A glutamate projected from a helix of the target, a response regulatory domain-containing protein from Pedobacter, with aromatic and basic side chains of a 76-residue minibinder gathered around it. All structures and binding effects described here were computed rather than measured, and are best read as reasonable guesses.

Target sequence: MKRVLVVDDDPDILEVFQLALEAENYTVFPLLSPRYIFKTIREFNPDLIILDIMLNGMDGRAVFKQLRSNPETEQIPVIMASARYDENYIISQKYHPDDYLEKPFNMSVMLQKVNRLTEN

Starting binder sequence: HPPYPKKYGTYSNKKGSATYYRFDGEYRAALFDKNGIFLKKKKLDVDIDDDDPDDVKRKKLRKKAKEKLKKYFAEQ

Here is the predicted structure of the unmutated complex.
């Protein structure tokens, strides 16, 4: 059973991610803040991270760069979620997320991206 | 360990859909538009015993979720 960490500061969005993914037999950890993301990764051992760019005054792109810079986490697939996907989703030329999810998003599109990135 | 939602079903019409479920001891509906975009979460006030069969729960939840979805779009 594949394990998905979802980081978003909106608790209703996290609940809906959990509802949709768990109906498709994923195990989900909802995280409201990136503050403890590395501890959560160590304890939950996710196969995929969905990371919102807008995190309560924090920039999820900076969190993504931290994930790619750490040998313990650099190989974990990441989907970046953004309200302004085509204007601001480019994070760096050195580090690229595995996919992007433009907000507002279709739940079926989200599930397709998750399924593709959790296949062995 | 976070609570797990239990999905009971989805009601759909031309304007959107409502997925009804139990989460954290509460019955709820998640409302979506016709493109599958999340709109709002609503509490469902239903007379359901936890021991009721799932088909009884689904019928009562669907009726309330349908009402919430129709009301949501009527107020837009």
């Amino acid at each position: 059973m594949k394990r998905v960490l979802v980081v978003d500061d909106d608790p209703d969005i996290l609940e809906v991610f959990q509802l949709a993914l768990e109906a498709e037999n994923y195990t989900v950890f909802p995280l409201l803040s990136p503050r403890y993301i590395f501890k959560t990764i160590r304890e939950f051992n996710p196969d995929l991270i969905i990371l919102d760019i807008m995190l309560n005054g924090m920039d999820g792109r900076a969190v993504f760069k931290q994930l790619r810079s750490n040998p313990e986490t650099e190989q974990i697939p990441v989907i970046m979620a953004s309200a302004r996907y085509d204007e601001n989703y480019i994070i760096s030329q050195k580090y690229h997320p595995d996919d992007y999810l433009e907000k507002p998003f279709n739940m079926s599109v989200m599930l397709q991206k998750v399924n593709r990135l959790t296949e062995n | 360990h976070p609570p797990y939602p239990k999905k009971y079903g989805t009601y759909s019409n031309k304007k959107g859909s409502a997925t009804y479920y139990r989460f954290d001891g509460e019955y709820r509906a998640a409302l979506f538009d016709k493109n599958g975009i999340f709109l709002k979460k609503k509490k469902l006030d239903v007379d359901i015993d936890d021991d009721d069969p799932d088909d009884v729960k689904r019928k009562k939840l669907r009726k309330k979720a349908k009402e919430k979805l129709k009301k949501y779009f009527a107020e837009q």

That glutamate, Glu15, formed a hydrogen bond with the binder's Tyr21 and salt bridges with its Arg28 and Lys41, and lay against its Phe23. The same target helix offered another carboxylate at Asp12 and nonpolar surface at Ile13, Val16 and Leu19. On one flank, the binder's N-terminal loop ran past target Gln18, Glu22 and Pro30. On the other, binder residues 35 to 38 formed a loop beside the target segment from Pro104 to Met107. Each design was made from, and compared with, the best one so far, called the parent sequence.

I37F yielded a binder predicted to grip the target far less firmly than the starting sequence did. In the binder loop, Ile37 had rested on target Pro104, and the phenylalanine reached Phe105 and Asn106 as well, while binder Lys41 gained packing against target Asp12. These broader contacts did not explain the loss.

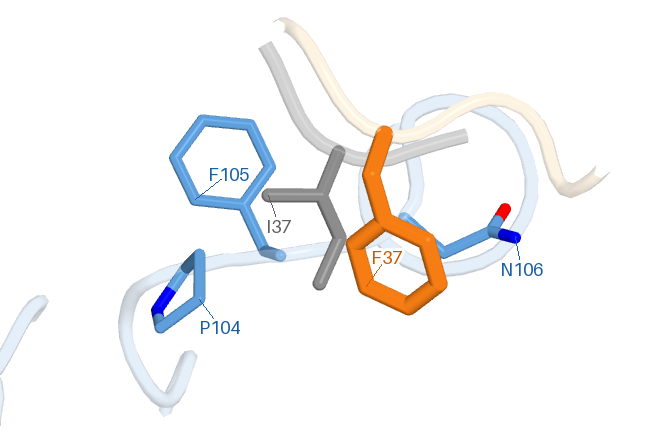
I37F beside target Pro104, Phe105 and Asn106, with the old side chain in gray, the new one in orange and target residues in blue. The close-ups each come from a single predicted structure, whose polar contacts are dashed; the description keeps to bonds found in a majority of the models.

F23K/N35D was a predicted loss for binding. On the binder's second strand, Lys23 still lay against target Glu15, and in the loop Asp35 kept the backbone hydrogen bond to target Asn106. Binder Lys41 added packing on target Asp12. The new lysine made no salt bridge to offset the missing ring, but either change could have been responsible.

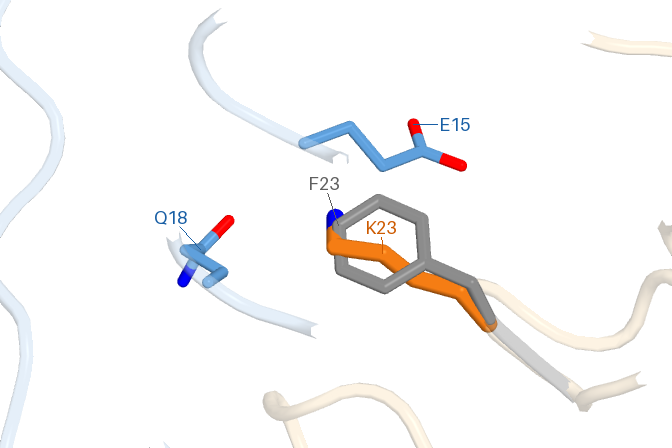
F23K with target Glu15 and Gln18.

The I37L/K41R variant, modelled with the target, was seemingly a much weaker binder. It could not be placed reliably, so its contacts were unknown. In the parent sequence, Ile37 touched target Pro104 and Lys41, on the fourth strand, paired with target Asp12 and Glu15. Both changes preserved chemical class, suggesting that shape mattered at one or both positions.

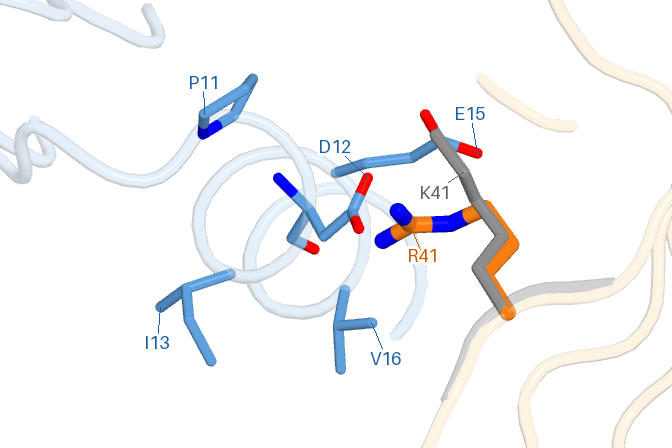
K41R laid onto the parent pose, near target Asp12, Glu15 and their neighbours.

In essence, F23K/I37T pushed predicted binding sharply downward. Binder Lys23 stayed against target Glu15, Thr37 touched target Phe105 as well as Pro104, and Lys41 gained packing on target Asp12. Farther away, binder Pro3 lost its backbone hydrogen bond to target Gln18. Making two nonpolar contact residues polar may have been costly, although their shares could not be separated.

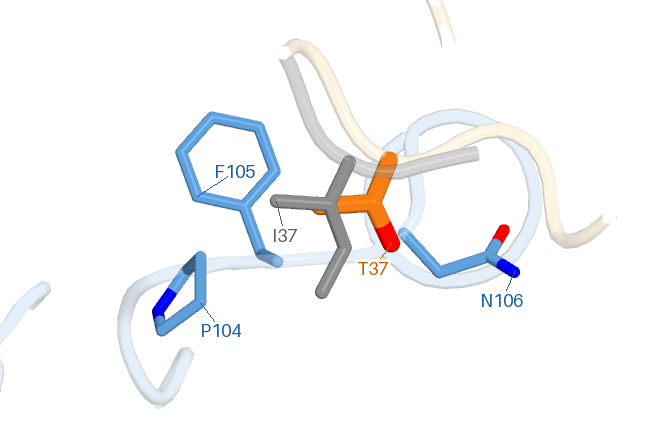
I37T with target Pro104, Phe105 and Asn106.

Binding was computed for K7Y/T19V, which hurt it severely. Lys7, on the binder's first strand, had grazed target Leu19 and Ala23, while Thr19, on the second, sat against target Leu19. More hydrophobic side chains might have seemed suited to that patch, yet no dependable complex emerged to show what they did.

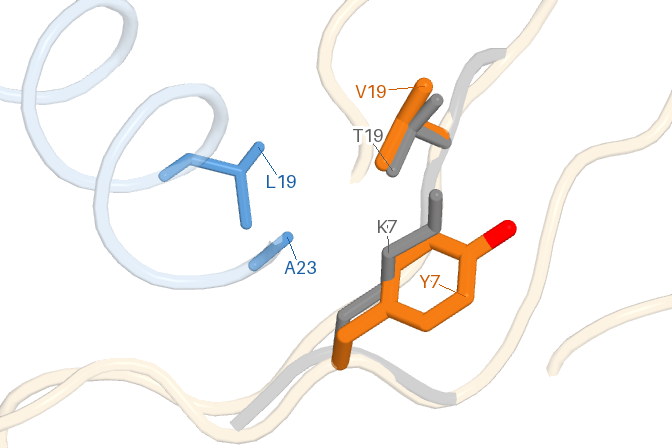
K7Y/T19V laid onto the parent pose, with target Leu19 and Ala23.

The expected effect of F38W was weaker binding. Phe38, in the binder loop, had covered target Asp12, Ile13 and Val16, and tryptophan met the same residues. The larger indole found no new partner and perhaps fitted this part of the helix less comfortably.

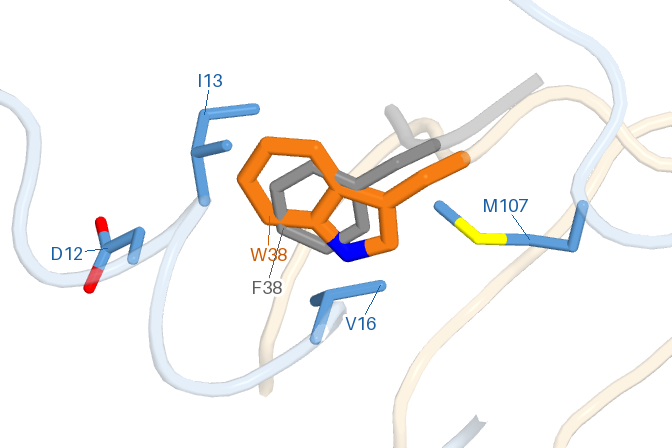
F38W with target Asp12, Ile13, Val16 and Met107.

P2L/K7Y gave a binder predicted to hold the target much less firmly than the parent sequence. It replaced the N-terminal loop proline that rested on target Pro30, along with the lysine near target Leu19 and Ala23, and left the binding geometry uncertain. Both designs containing K7Y had now fared badly, which cast suspicion on the tyrosine without isolating it.

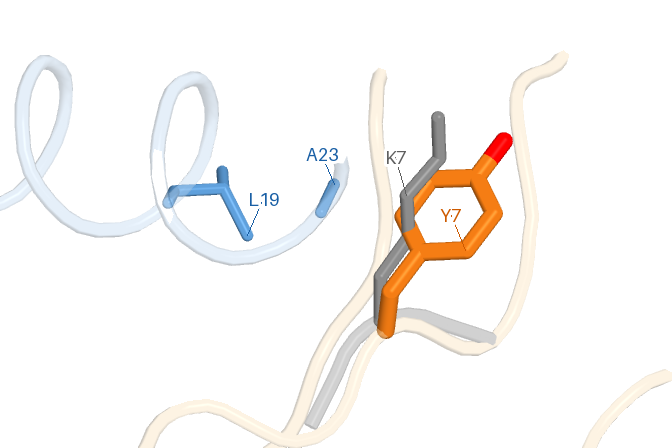
K7Y superimposed on the parent pose, beside target Leu19 and Ala23.

K41E was a large loss for predicted binding. Binder Lys41 had formed salt bridges with target Asp12 and Glu15, and the variant found no convincing placement. A carboxylate here would face two others, so the likeliest explanation was that attraction had given way to repulsion.

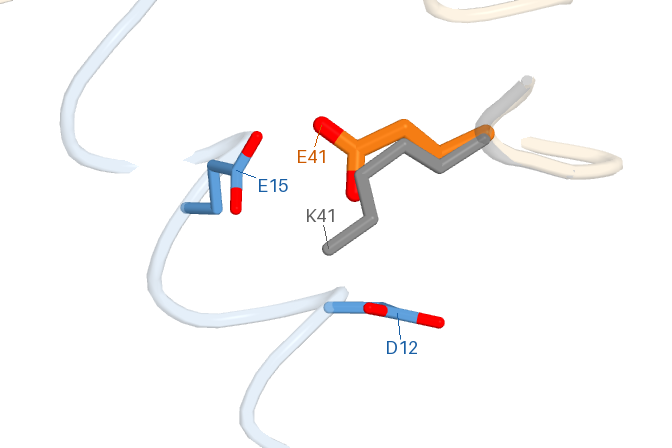
K41E laid onto the parent pose, with target Asp12 and Glu15.

Modelled in complex with the target, the R28V/F32I variant appeared to be a weaker binder. Both changes lay on the binder's third strand. Val28 lost the arginine's salt bridge and scarcely reached target Glu15, while Ile32 kept the phenylalanine's contact with target Met107 but gave up Val16. Binder Ile37 spread onto target Phe105 and Asn106, apparently without making up for the shorter side chains.

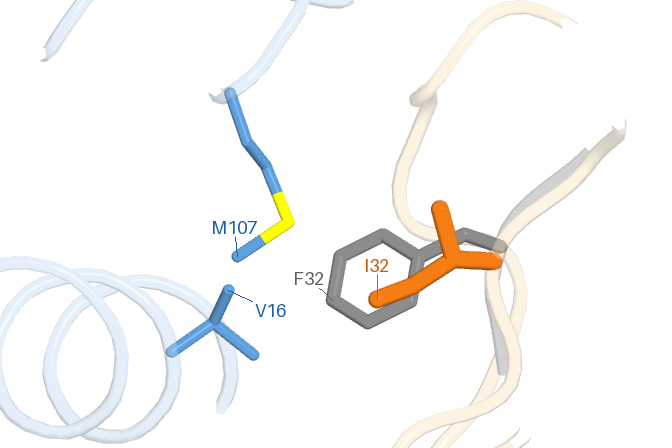
F32I with target Val16 and Met107.

Put simply, N35Y drove computed binding steeply downward. Asn35, in the binder loop, had made a backbone hydrogen bond to target Asn106, and the variant gave no trustworthy arrangement. Asparagine readily adopts turn conformations that are less favorable for tyrosine, so a disturbed loop was one possible cause.

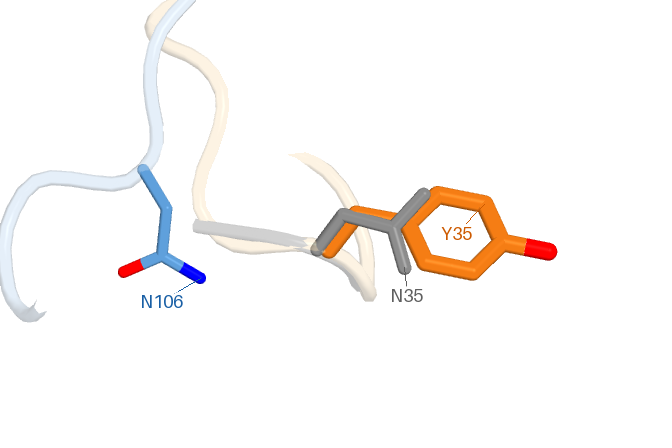
N35Y superimposed on the parent pose, next to target Asn106.

Binding was modelled for P3H, and the change hurt it. In the binder's N-terminal loop, His3 only brushed target Gln18, with which Pro3 had made a backbone hydrogen bond, and neighbouring Pro2 lost its contact with target Pro30. The proline ring, which restricts backbone rotation, had probably held this stretch in position.

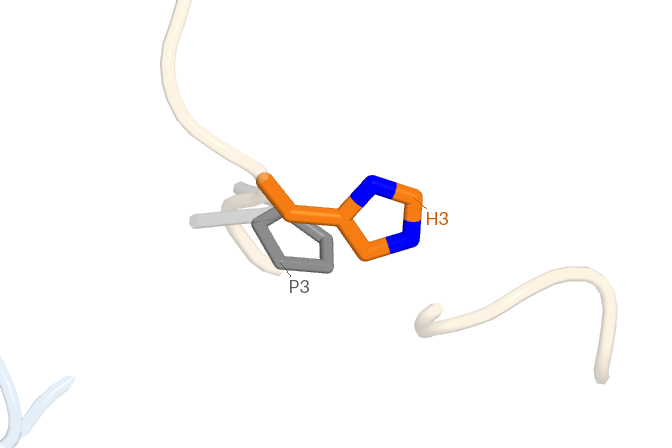
P3H in the binder, with no target residue near enough to be drawn.

The predicted effect of A30I was that binding became neither appreciably stronger nor weaker. Ala30, on the binder's third strand, had hardly reached target Val16 and Leu19, whereas isoleucine packed against both and against Glu15. There seemed to be room for a larger side chain but little reward for filling it, and the change was not carried forward.

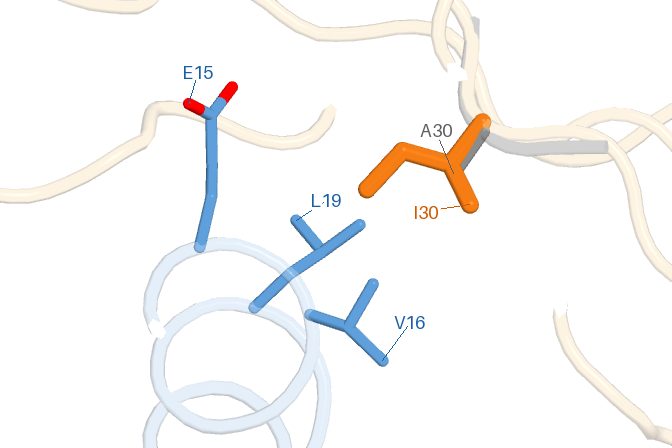
A30I with target Glu15, Val16 and Leu19.

Y21F/F23L produced a binder expected to grip far less firmly than the parent sequence. On the second strand, it removed the Tyr21 hydroxyl, a hydrogen-bond partner of target Glu15, and the Phe23 ring that lay against the same glutamate. No reliable complex was obtained. Leaving a partly enclosed carboxylate short of a donor could have been costly, though the hydroxyl was never removed alone.

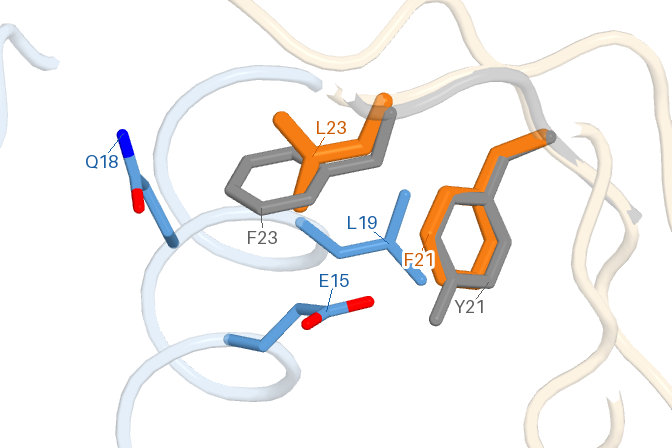
Y21F/F23L laid onto the parent pose, with target Glu15, Gln18 and Leu19.

R28H/F38V was a heavy loss for modelled binding, and the binder's position was left unresolved. Histidine, shorter and mostly neutral, was unlikely to reproduce the salt bridge from binder Arg28 to target Glu15. Valine could hardly span target Asp12, Ile13 and Val16 as binder Phe38 had. Either deficit might have accounted for the result.

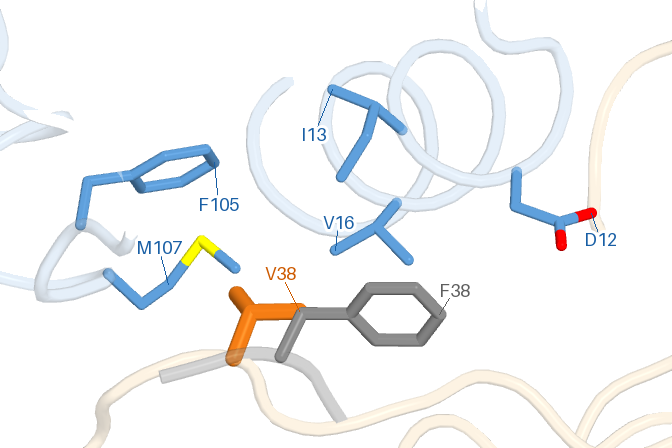
F38V with target Asp12, Ile13, Val16, Phe105 and Met107.

The P3T variant, modelled against the target, seemed a far weaker binder. Like histidine before it, binder Thr3 lost the backbone hydrogen bond to target Gln18 and made only glancing contact there. That two dissimilar replacements shared this defect supported a conformational role for the proline.

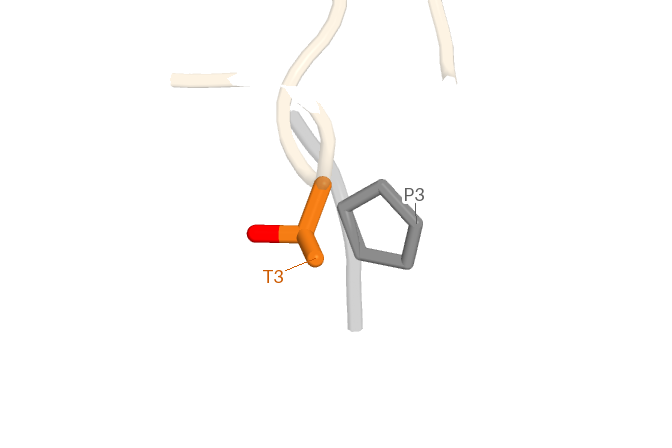
P3T in the binder, with no target residue within drawing distance.

Basically, H1M/Y4K pushed predicted binding strongly upward, and this design became the parent sequence. Neither histidine nor methionine at the binder's first position made steady contact with the target, and Lys4 lay against target Glu22 as Tyr4 had. A positive charge in this loop plausibly suited the acidic helix. However, no new salt bridge appeared, so the contacts left the gain unexplained, and neither change could be credited alone.

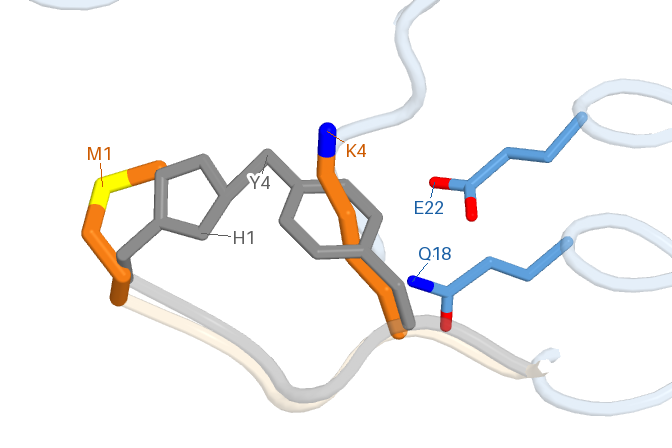
H1M/Y4K with target Gln18 and Glu22.

Binding was computed for K7S/T19L, which hurt it greatly relative to the new parent sequence. Binder Ser7 still skimmed target Leu19 but no longer Ala23, and the leucine replacing binder Thr19 remained against target Leu19. Elsewhere, binder Arg28 and Lys41 both lost their packing on target Glu15, hinting that the altered side chains had shifted the sheet against the helix.

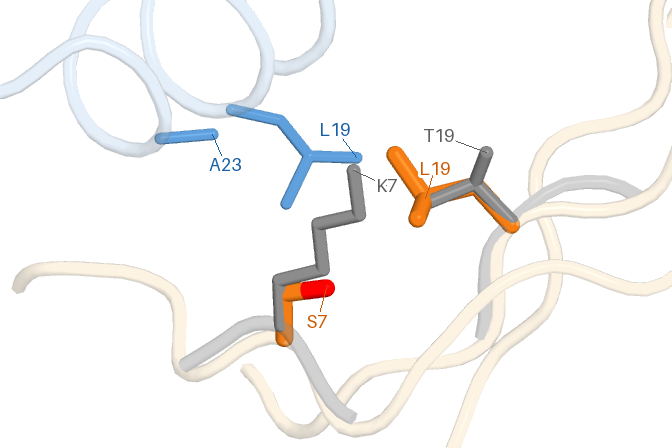
K7S/T19L with target Leu19 and Ala23.

The expected effect of P5T was stronger binding, and the change was kept. In the binder's N-terminal loop, Thr5 retained the proline's packing on target Gln18 and Leu19 and added backbone and side-chain hydrogen bonds to target Glu22, while binder Lys4 ceased to lie against that glutamate. Threonine has a backbone NH and a hydroxyl, both absent from proline, and these donors probably accounted for the gain.

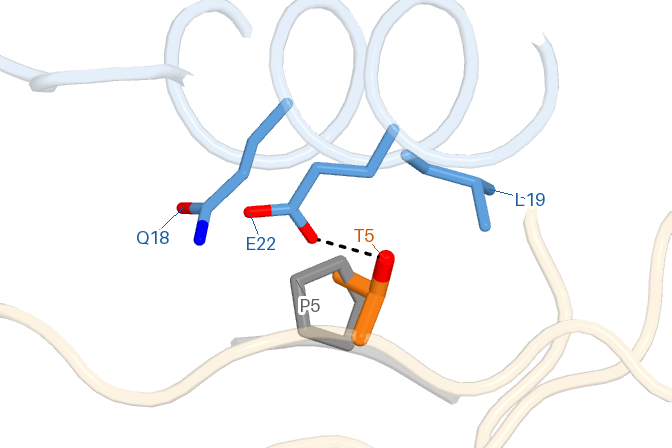
P5T with target Gln18, Leu19 and Glu22.

The best design overall was H1M/Y4K/P5T, which had a confidently modelled interface and was predicted to bind far better than the starting sequence.

Final binder sequence: MPPKTKKYGTYSNKKGSATYYRFDGEYRAALFDKNGIFLKKKKLDVDIDDDDPDDVKRKKLRKKAKEKLKKYFAEQ

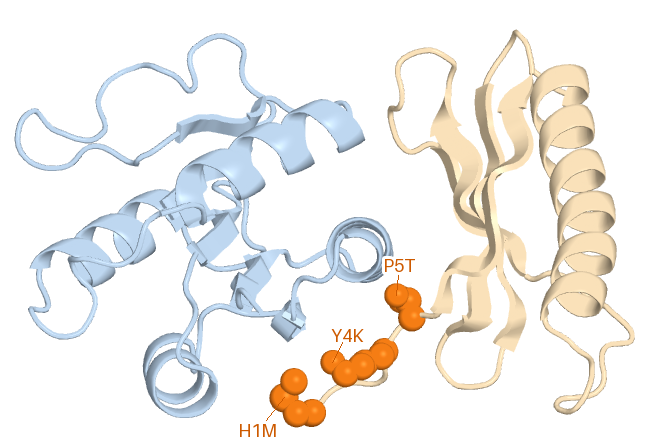
The whole final complex, with the target in pale blue, the binder in pale orange and the H1M/Y4K/P5T side chains as orange spheres.

The predictions favored a binder that met the target's acidic helix with positive charges and hydrogen-bond donors. Binder Lys41 served target Asp12 and Glu15, with Arg28, the Tyr21 hydroxyl and the Phe23 ring completing the enclosure of that glutamate, although the evidence for those three came from paired changes. In the binder's N-terminal loop, the preferred arrangement was Pro2 against target Phe29 and Pro30, a rigid Pro3 beside target Gln18, and Thr5 donating to target Glu22, together with the Met1 and Lys4 pair.

On the nonpolar surface, the predictions favored keeping binder Thr19 against target Leu19, binder Phe32 and Phe38 around target Val16, and binder Ile37 on target Pro104. Binder Asn35 and Gly36 supplied backbone hydrogen bonds to target Asn106 and Met107. The predictions disfavored an acid at binder position 41, replacement of Pro3, and bulkier aromatic side chains at positions 35, 37 and 38. Extra packing alone brought no predicted benefit, whereas giving a target carboxylate new donors, while preserving that position's packing, did.